The target was an integron cassette protein from bacteria.

Target sequence: MNSKKPGASISPVEVVQIFGDGLQIRTHQGEFFLSYDDFPWFLDAPVGALRNVEEPAPGHFHWPELDVDLTDEMLAHPERFPLKSRL

Starting minibinder sequence: SNSPHQWRFLENKVRKKMLEYMDDYGSEEELVLALKQIARMIFPEFTEREVNAVVDKVARDIFN

Folding the sequences together gives this model.
């Protein structure tokens, strides 16, 4: 139903916590831990870059400073995507 | 239905990846096929036909 109001800001996606082995994010689907083993592009990224996440379309997440794109499916089922290597 | 902003985002991302991966494949054809697969994975909001069309357009823009 509910359309967002015009000019409504701000992403439901956020980085909740950054750990030594990954980052925890929150989306409309819930909370997900993104290990650096499964998501190597985040390893050694500056904290500010990791925290800067956007949702350009529902269920599509983008880190503009890292040029990383992930989807709801990738968060829930990282084993289905060869994210450790170049695609 | 996707907004003009979402279409521009798709195109810009495809362009960036095509330029980034230009030397990673043996031919333009192989690069284009790879980018179609990659873009379909990260842009579930677009159909296969829409993704393929954007990749083909960007390839024409870059490789002429």
């Amino acid at each position: 139903m509910n359309s967002k109001k015009p000019g409504a800001s701000i992403s439901p996606v956020e980085v909740v916590q950054i750990f030594g082995d990954g980052l925890q994010i929150r989306t409309h689907q819930g909370e997900f831990f993104l290990s650096y083993d499964d998501f190597p592009w985040f390893l050694d990224a500056p904290v500010g870059a990791l925290r800067n996440v956007e949702e350009p379309a529902p269920g599509h997440f983008h880190w503009p400073e890292l040029d990383v794109d992930l989807t709801d499916e990738m968060l829930a089922h990282p084993e289905r995507f060869p994210l450790k290597s170049r695609l | 239905s996707n907004s003009p902003h979402q279409w521009r985002f798709l195109e810009n991302k495809v362009r960036k990846k095509m330029l980034e991966y230009m030397d990673d494949y043996g031919s333009e054809e192989e690069l284009v096929l790879a980018l179609k697969q990659i873009a379909r994975m990260i842009f579930p909001e677009f159909t296969e036909r829409e993704v393929n069309a954007v990749v083909d357009k960007v390839a024409r823009d870059i490789f002429n």

All structures and outcomes described here were computational predictions, and none came from an assay.

The first design changed binder Ile38 to Leu and Phe43 to Gln, and was predicted to fall far behind the starting sequence, which remained the template. Ile38, in helix 2, had rested against target Leu87, and Phe43, in the following loop, against target His60. Leucine shifted the branch point of one side chain and glutamine removed the ring of the other, but no reliable complex emerged to show which mattered.

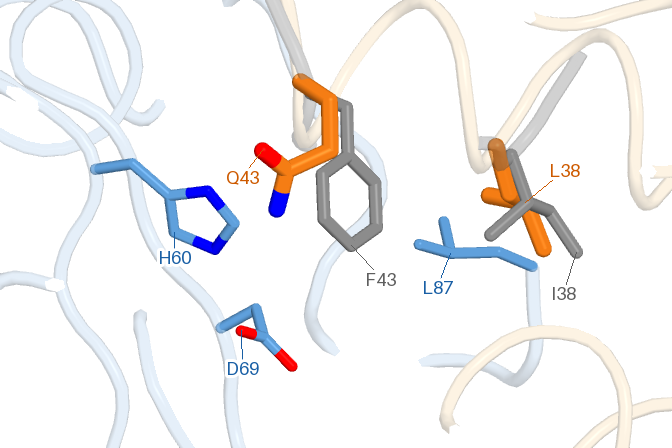
Ile38 to Leu and Phe43 to Gln, overlaid on the template's pose near target His60, Asp69 and Leu87, with old side chains gray, new ones orange and target residues blue. Only one of the repeated predictions is pictured each time, with dashes for its possible hydrogen bonds; the text goes by what most predictions agree on, which may be fewer bonds.

With Phe9 to Tyr and Tyr21 to Trp in place, predicted binding fell sharply. Both positions lay in binder helix 1, where Phe9 had packed against target Pro56, His60 and His62, and Tyr21 against target Arg86. The binder could no longer be placed with confidence, perhaps because one site or the other lacked room for a larger aromatic group.

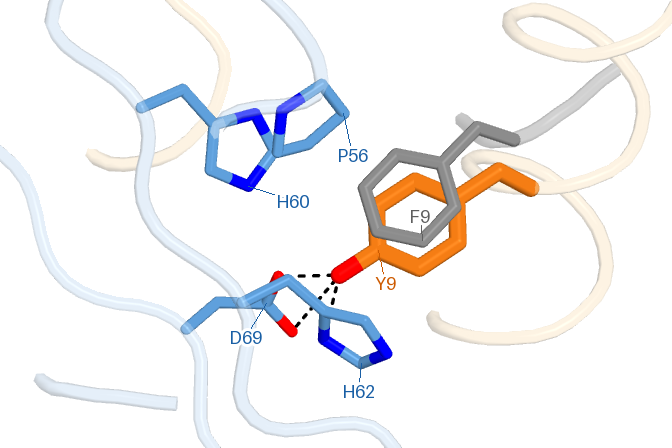
Phe9 to Tyr beside target Pro56, His60, His62 and Asp69.

The design carrying Lys16 to Glu and Asp24 to Lys showed a large loss of predicted affinity and no dependable pose. Binder Lys16 had lain against target Asp67, while Asp24, in the loop after helix 1, had formed a salt bridge with target Arg86. Each reversal would have brought like charges together, a plausible source of the loss.

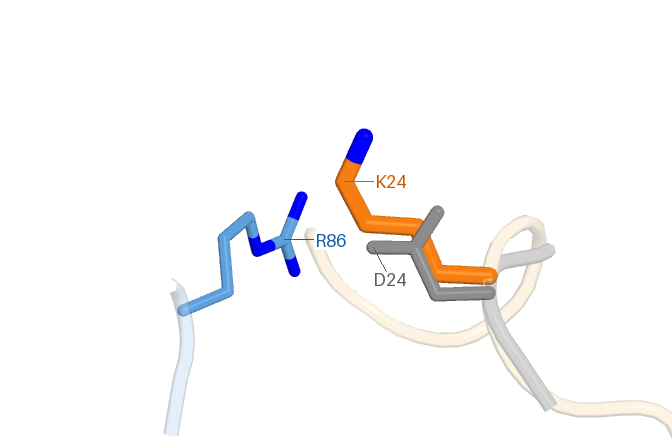
Asp24 to Lys, overlaid on the template's pose near target Arg86.

Taken together, Lys13 to Arg and Tyr25 to Leu appeared to disfavor binding strongly, leaving the computed pose uncertain. Lys13, in helix 1, had formed salt bridges with target Asp67 and Asp69 and a hydrogen bond to the Asp67 backbone. Arginine kept the charge but may have fitted that arrangement poorly. Loop residue Tyr25 had made no lasting target contact, although it could have supported the binder's fold.

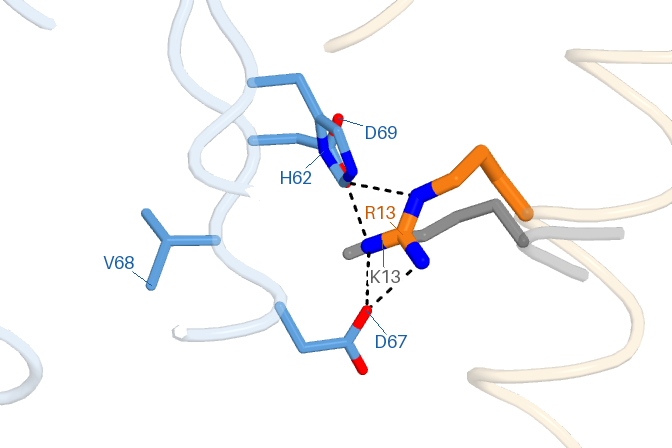
Lys13 to Arg beside target His62, Asp67, Val68 and Asp69.

A design with Lys16 to Arg and Ala39 to His was predicted to come out ahead of the template. Where lysine had only lain against target Asp67, Arg16 added a salt bridge, a natural pairing for its broad guanidinium group. Position 39, in helix 2, made no steady target contact before or after, and binder Ile42 lost a backbone hydrogen bond to target His60. The salt bridge was the likelier explanation, though neither substitution was tried alone. Both entered the template.

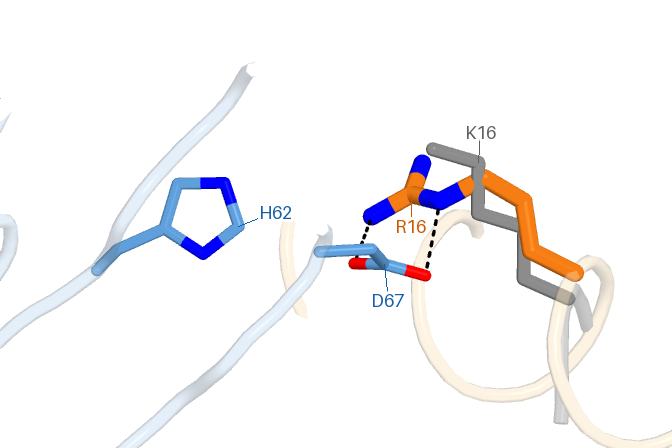
Lys16 to Arg beside target His62 and Asp67.

With Asn2 to Pro and Ile38 to Gln, modelled binding dropped steeply, and the template was kept. Position 2, near the binder's amino terminus, stayed clear of the target. Gln38 packed against target Leu87 as isoleucine had, while binder Phe9 and Pro44 gained contact with target His60. The new amide found no hydrogen-bond partner on the target, but the contacts did not account for so large a drop.

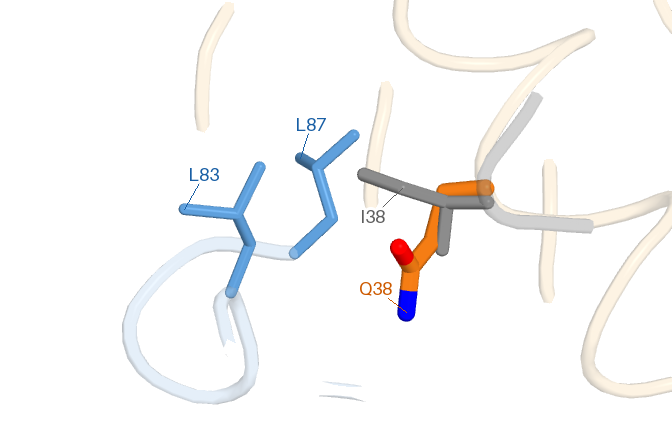
Ile38 to Gln beside target Leu83 and Leu87.

Changing Phe9 to His and Lys13 to Asn brought a heavy loss of predicted affinity, with no trustworthy binding mode. Histidine offered a smaller, more polar ring to target Pro56 and His62. Asparagine, short and neutral, could not reproduce the salt bridges from binder Lys13 to target Asp67 and Asp69.

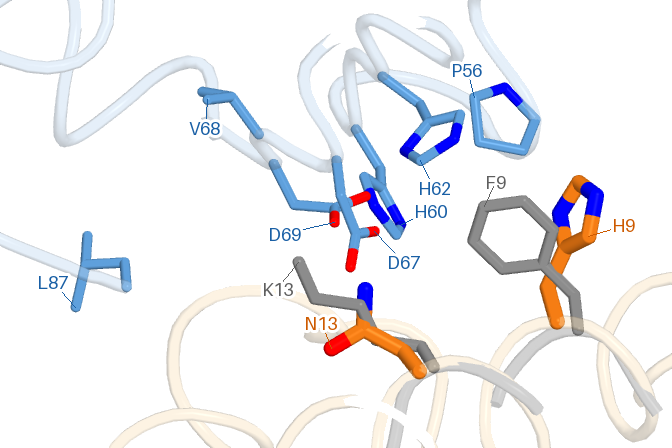
Lys13 to Asn and Phe9 to His, overlaid on the template's pose near target Pro56, His62, Asp67 and Asp69.

As a set, Lys17 to Leu, Met41 to Arg and Glu45 to Met appeared highly unfavorable to predicted binding, and the binder's placement became unclear. Lys17, in helix 1, had only grazed target Asp67 and Leu87. In helix 2, arginine put a charge where Met41 had met the ring of target Phe81. In the next loop, methionine gave up the carboxylate of Glu45, which had touched target Ala57 and hydrogen-bonded to His60.

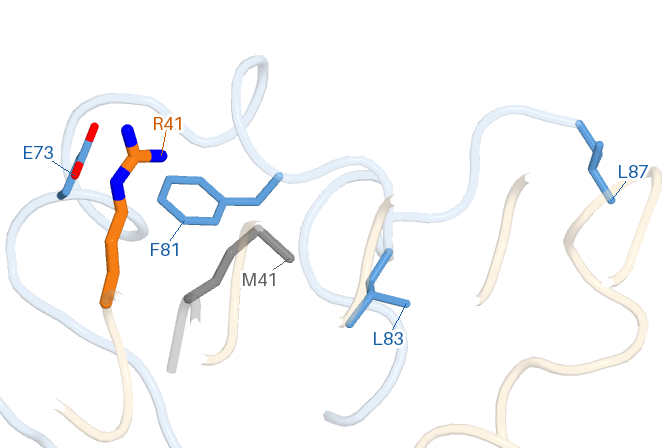
Met41 to Arg beside target Glu73, Phe81, Leu83 and Leu87.

Combining Phe9 to Lys, Arg16 to Gly and Ile42 to Val was expected to leave the binder well behind the template. The design lost the ring facing target Pro56 and His62, gave up a salt bridge to Asp67, and shortened the helix 2 side chain that had reached target Asp69 and Met74. Glycine may also have loosened helix 1. No convincing complex was obtained.

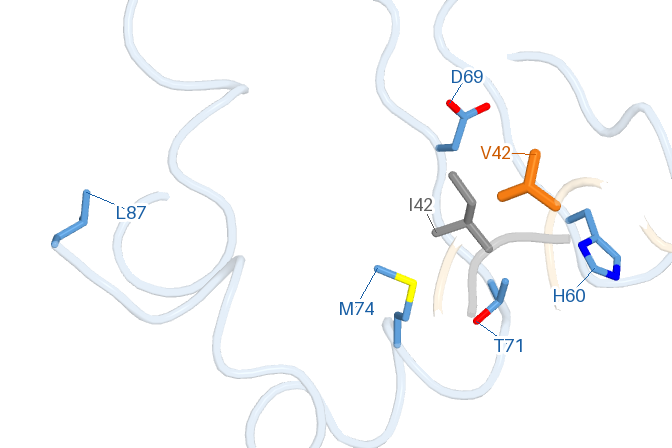
Ile42 to Val beside target His60, Asp69, Thr71, Met74 and Leu87.

Once Phe9 to Tyr and Lys13 to Pro were in place, computed binding fell markedly and the pose was unresolved. Proline removed the charge that had engaged target Asp67 and Asp69, and, lacking a backbone NH, probably disturbed helix 1. Beside so disruptive a change, the extra hydroxyl near target Pro56 and His62 could not be judged.

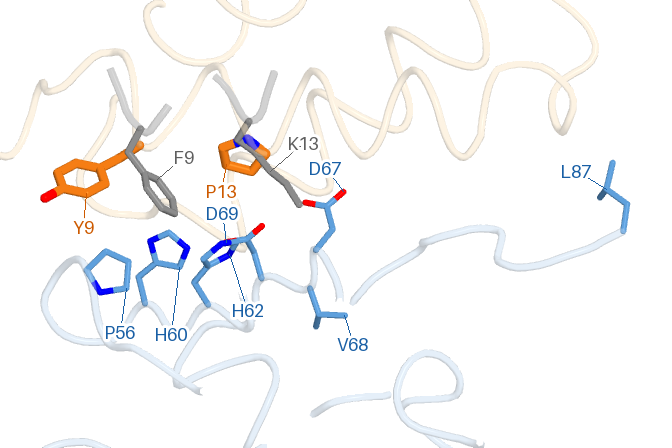
Phe9 to Tyr and Lys13 to Pro beside target Pro56, His62, Asp67 and Asp69.

The design with Phe9 to Gln, Tyr21 to Trp and Ile42 to Asn registered a large predicted loss. Polar amides replaced two hydrophobic side chains, one facing target Pro56 and His62 and the other Asp69 and Met74, while the ring beside target Arg86 grew. Poorer nonpolar packing was a reasonable inference, although the new pose was too uncertain to confirm it.

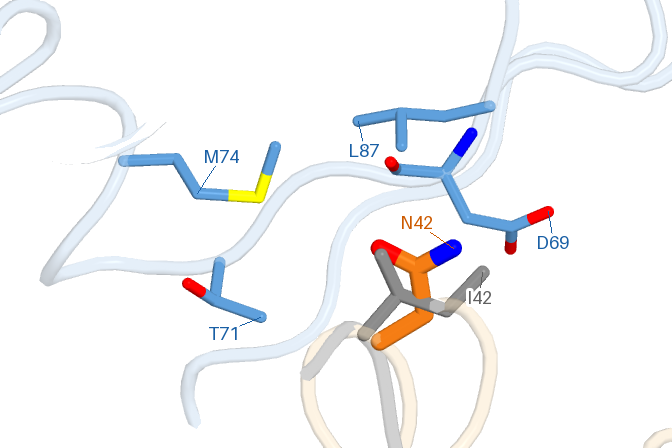
Ile42 to Asn, overlaid on the template's pose near target Asp69, Thr71, Met74 and Leu87.

As a pair, Lys17 to Glu and Glu20 to Val appeared to weigh heavily against binding in the prediction. Lys17 had touched the target only lightly, but glutamate placed a negative charge close to target Asp67, and binder Ile38 lost its contact with Leu87. Position 20, a turn further along helix 1, had no steady contact in either form. Repulsion suggested that even a marginal position was sensitive to charge.

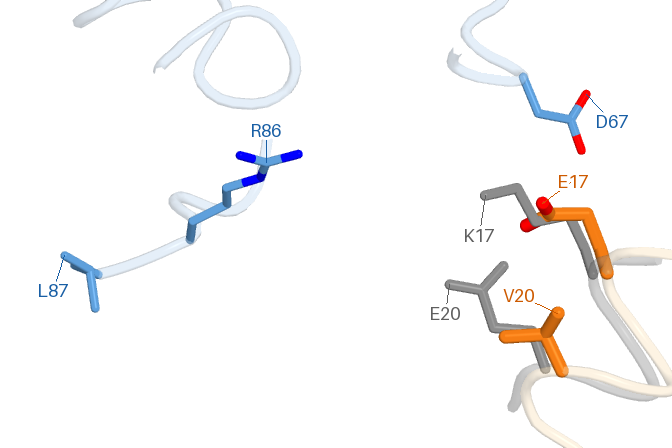
Lys17 to Glu and Glu20 to Val beside target Asp67, Arg86 and Leu87.

A design with Asn2 to Pro, His5 to Tyr and Gln6 to Phe was predicted to outperform the template. Early in helix 1, His5 had made no steady contact and Gln6 had only brushed target Pro56 and Ala57. Now Tyr5 packed against Pro56, and Phe6 against Pro56, Ala57 and His60, while Pro2 stayed off the interface. Aromatic faces pack well on proline, so the two rings offered a plausible joint explanation. Elsewhere, binder Lys17 settled against target Leu87, while Ile42 left Asp69 and Glu45 left Ala57. All three substitutions were carried forward.

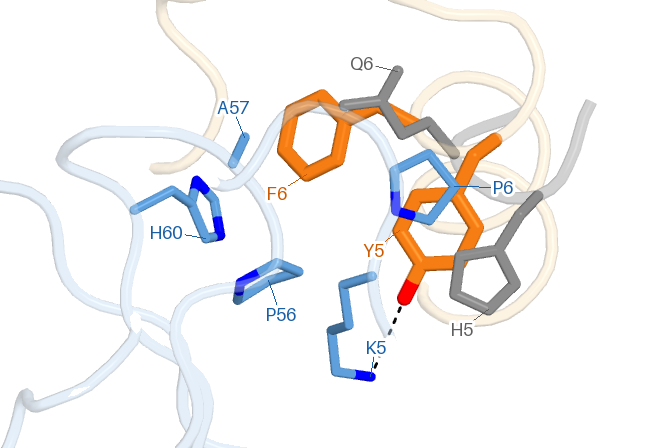
Gln6 to Phe and His5 to Tyr beside target Pro56, Ala57 and His60.

With Phe6 to Glu, Lys13 to Tyr and Ile42 to Lys, predicted binding declined severely and no credible pose remained. Charges replaced the ring lying on target Pro56, Ala57 and His60 and the aliphatic group touching target Met74 and Leu87. Meanwhile, tyrosine removed the positive charge beside target Asp67 and Asp69. All three sites had apparently been given mismatched chemistry.

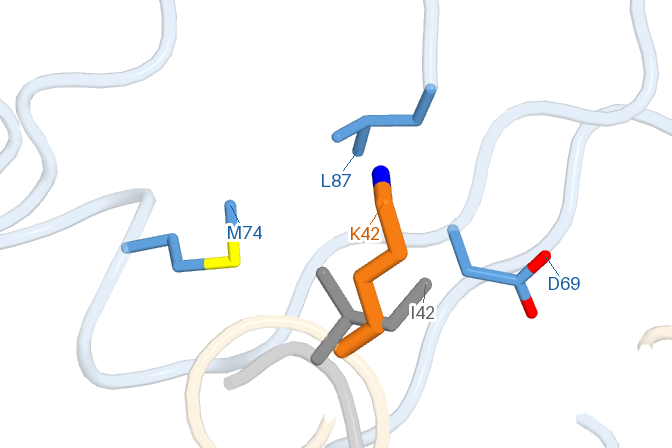
Ile42 to Lys, overlaid on the template's pose near target Asp69, Met74 and Leu87.

Substituting Lys13 to His and Met41 to Tyr gave a large loss of computed affinity, with the binder's position in doubt. Histidine, shorter than lysine and mostly neutral, was an unlikely partner for both target Asp67 and Asp69. Tyrosine might have stacked on target Phe81, but its rigid ring could not adapt as methionine could.

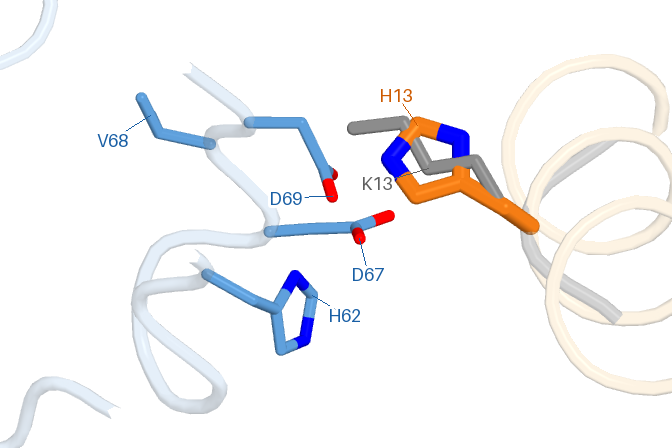
Lys13 to His, overlaid on the template's pose near target His62, Asp67, Val68 and Asp69.

Considered jointly, Arg16 to Ile and Lys17 to Ser appeared strongly detrimental to modelled binding. Binder Arg16 had formed a salt bridge with target Asp67, and Lys17 had by now packed against Asp67 and Leu87 and hydrogen-bonded to the Leu87 backbone. Neither replacement had the same reach or charge, which may explain why no firm pose was found.

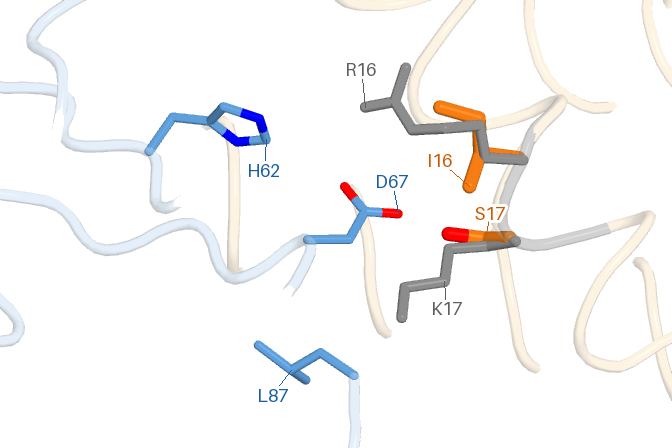
Arg16 to Ile and Lys17 to Ser, overlaid on the template's pose near target His62, Asp67 and Leu87.

A design with Phe6 to Met and Phe43 to Ile was predicted to trail the template by a wide margin. Met6 kept target Pro56 but lost Ala57 and His60, whereas Ile43 kept His60 and added Asp69. Binder Phe9 and Pro44 also gained His60, and Ile42 regained Asp69, but Lys13 and Arg16 no longer packed against Asp67. The added contacts evidently did not compensate, suggesting that one or both flat rings mattered beyond simple hydrophobicity.

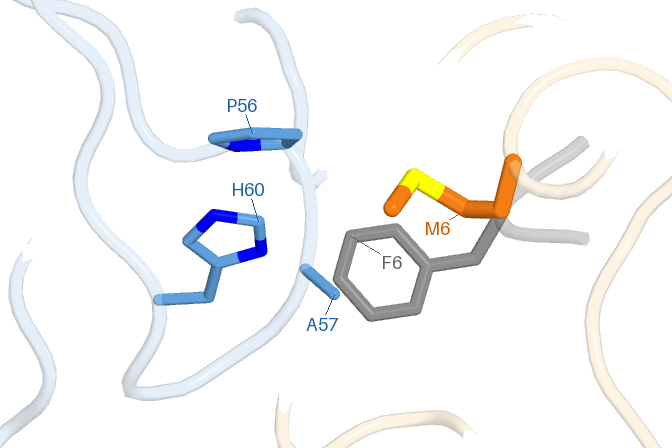
Phe6 to Met beside target Pro56, Ala57 and His60.

With Ile38 to Gln and Asn52 to Asp in place, predicted binding rose, and this design became the template. Gln38 preserved the packing on target Leu87, added Ser85 and hydrogen-bonded to the Leu87 backbone. Binder His39 also came against Leu87, while position 52, in helix 3, remained off the interface. The same glutamine had earlier lacked that hydrogen bond in a design that fared poorly, so any benefit seemed to depend on the surrounding sequence, and a contribution from Asp52 could not be excluded.

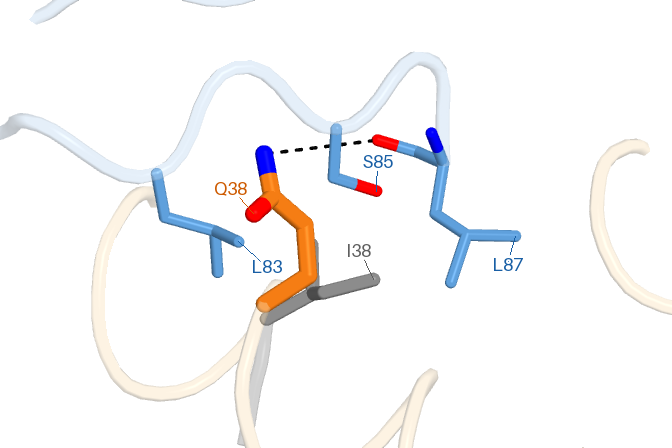
Ile38 to Gln beside target Leu83, Ser85 and Leu87.

The design bearing Tyr5 to Phe, Phe9 to Glu and Leu31 to Phe incurred a large loss of predicted affinity and yielded no secure pose. Phe5 retained a ring for target Pro56, but Glu9 put a carboxylate where a ring had packed on Pro56 and His62, making it the likeliest cause. Leu31, in helix 2, had made no steady target contact, though added bulk there might have strained the binder's fold.

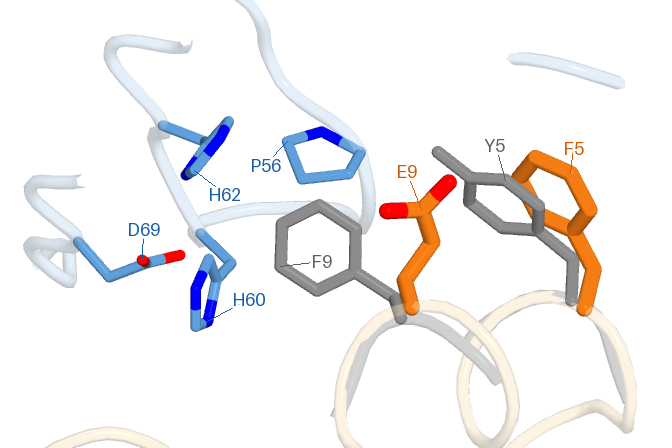
Phe9 to Glu and Tyr5 to Phe, overlaid on the template's pose near target Pro56, His60, His62 and Asp69.

The best design overall carried Asn2 to Pro, His5 to Tyr, Gln6 to Phe, Lys16 to Arg, Ile38 to Gln, Ala39 to His and Asn52 to Asp. It was predicted to bind far better than the starting design, through a confidently modelled interface.

Final sequence: SPSPYFWRFLENKVRRKMLEYMDDYGSEEELVLALKQQHRMIFPEFTEREVDAVVDKVARDIFN

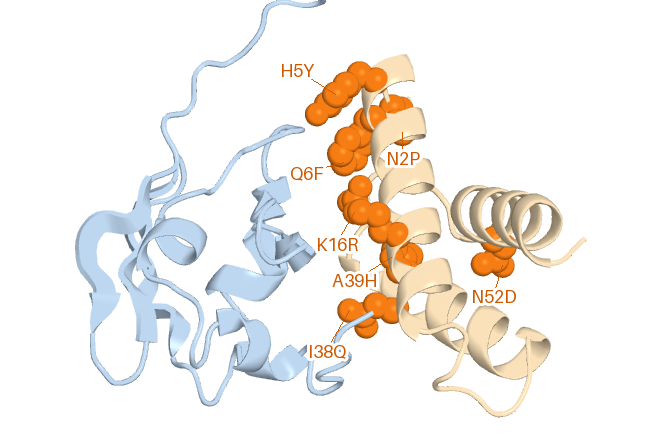
The final complex, with the target pale blue, the binder pale orange and the side chains that differ from the start as orange spheres.

Because substitutions always came in groups, the preferences at single positions remained inferences. The predictions favored aromatic rings at binder positions 5, 6 and 9 over target Pro56, Ala57, His60 and His62, with Phe43 and the hydrogen-bonding Glu45 also meeting His60. Against target Asp67 and Asp69 they favored long, positive side chains: Lys13 bridging both, with Arg16 and Lys17 beside Asp67. Helix 2 was best served by nonpolar Met41 on target Phe81 and Ile42 on Met74. Binder Tyr21, Leu35, Gln38 and His39 gathered around the target's terminal Leu87, where glutamine seemed useful when it could bond to the backbone.

The predictions argued against acidic substitutions near target Asp67, a positive charge facing Arg86, and charged or small polar groups in place of the hydrophobic contacts. Every design that altered binder Phe9 or Lys13 fared far worse, even with tyrosine or arginine as the replacement, so the predictions favored leaving both intact and adding contacts around them.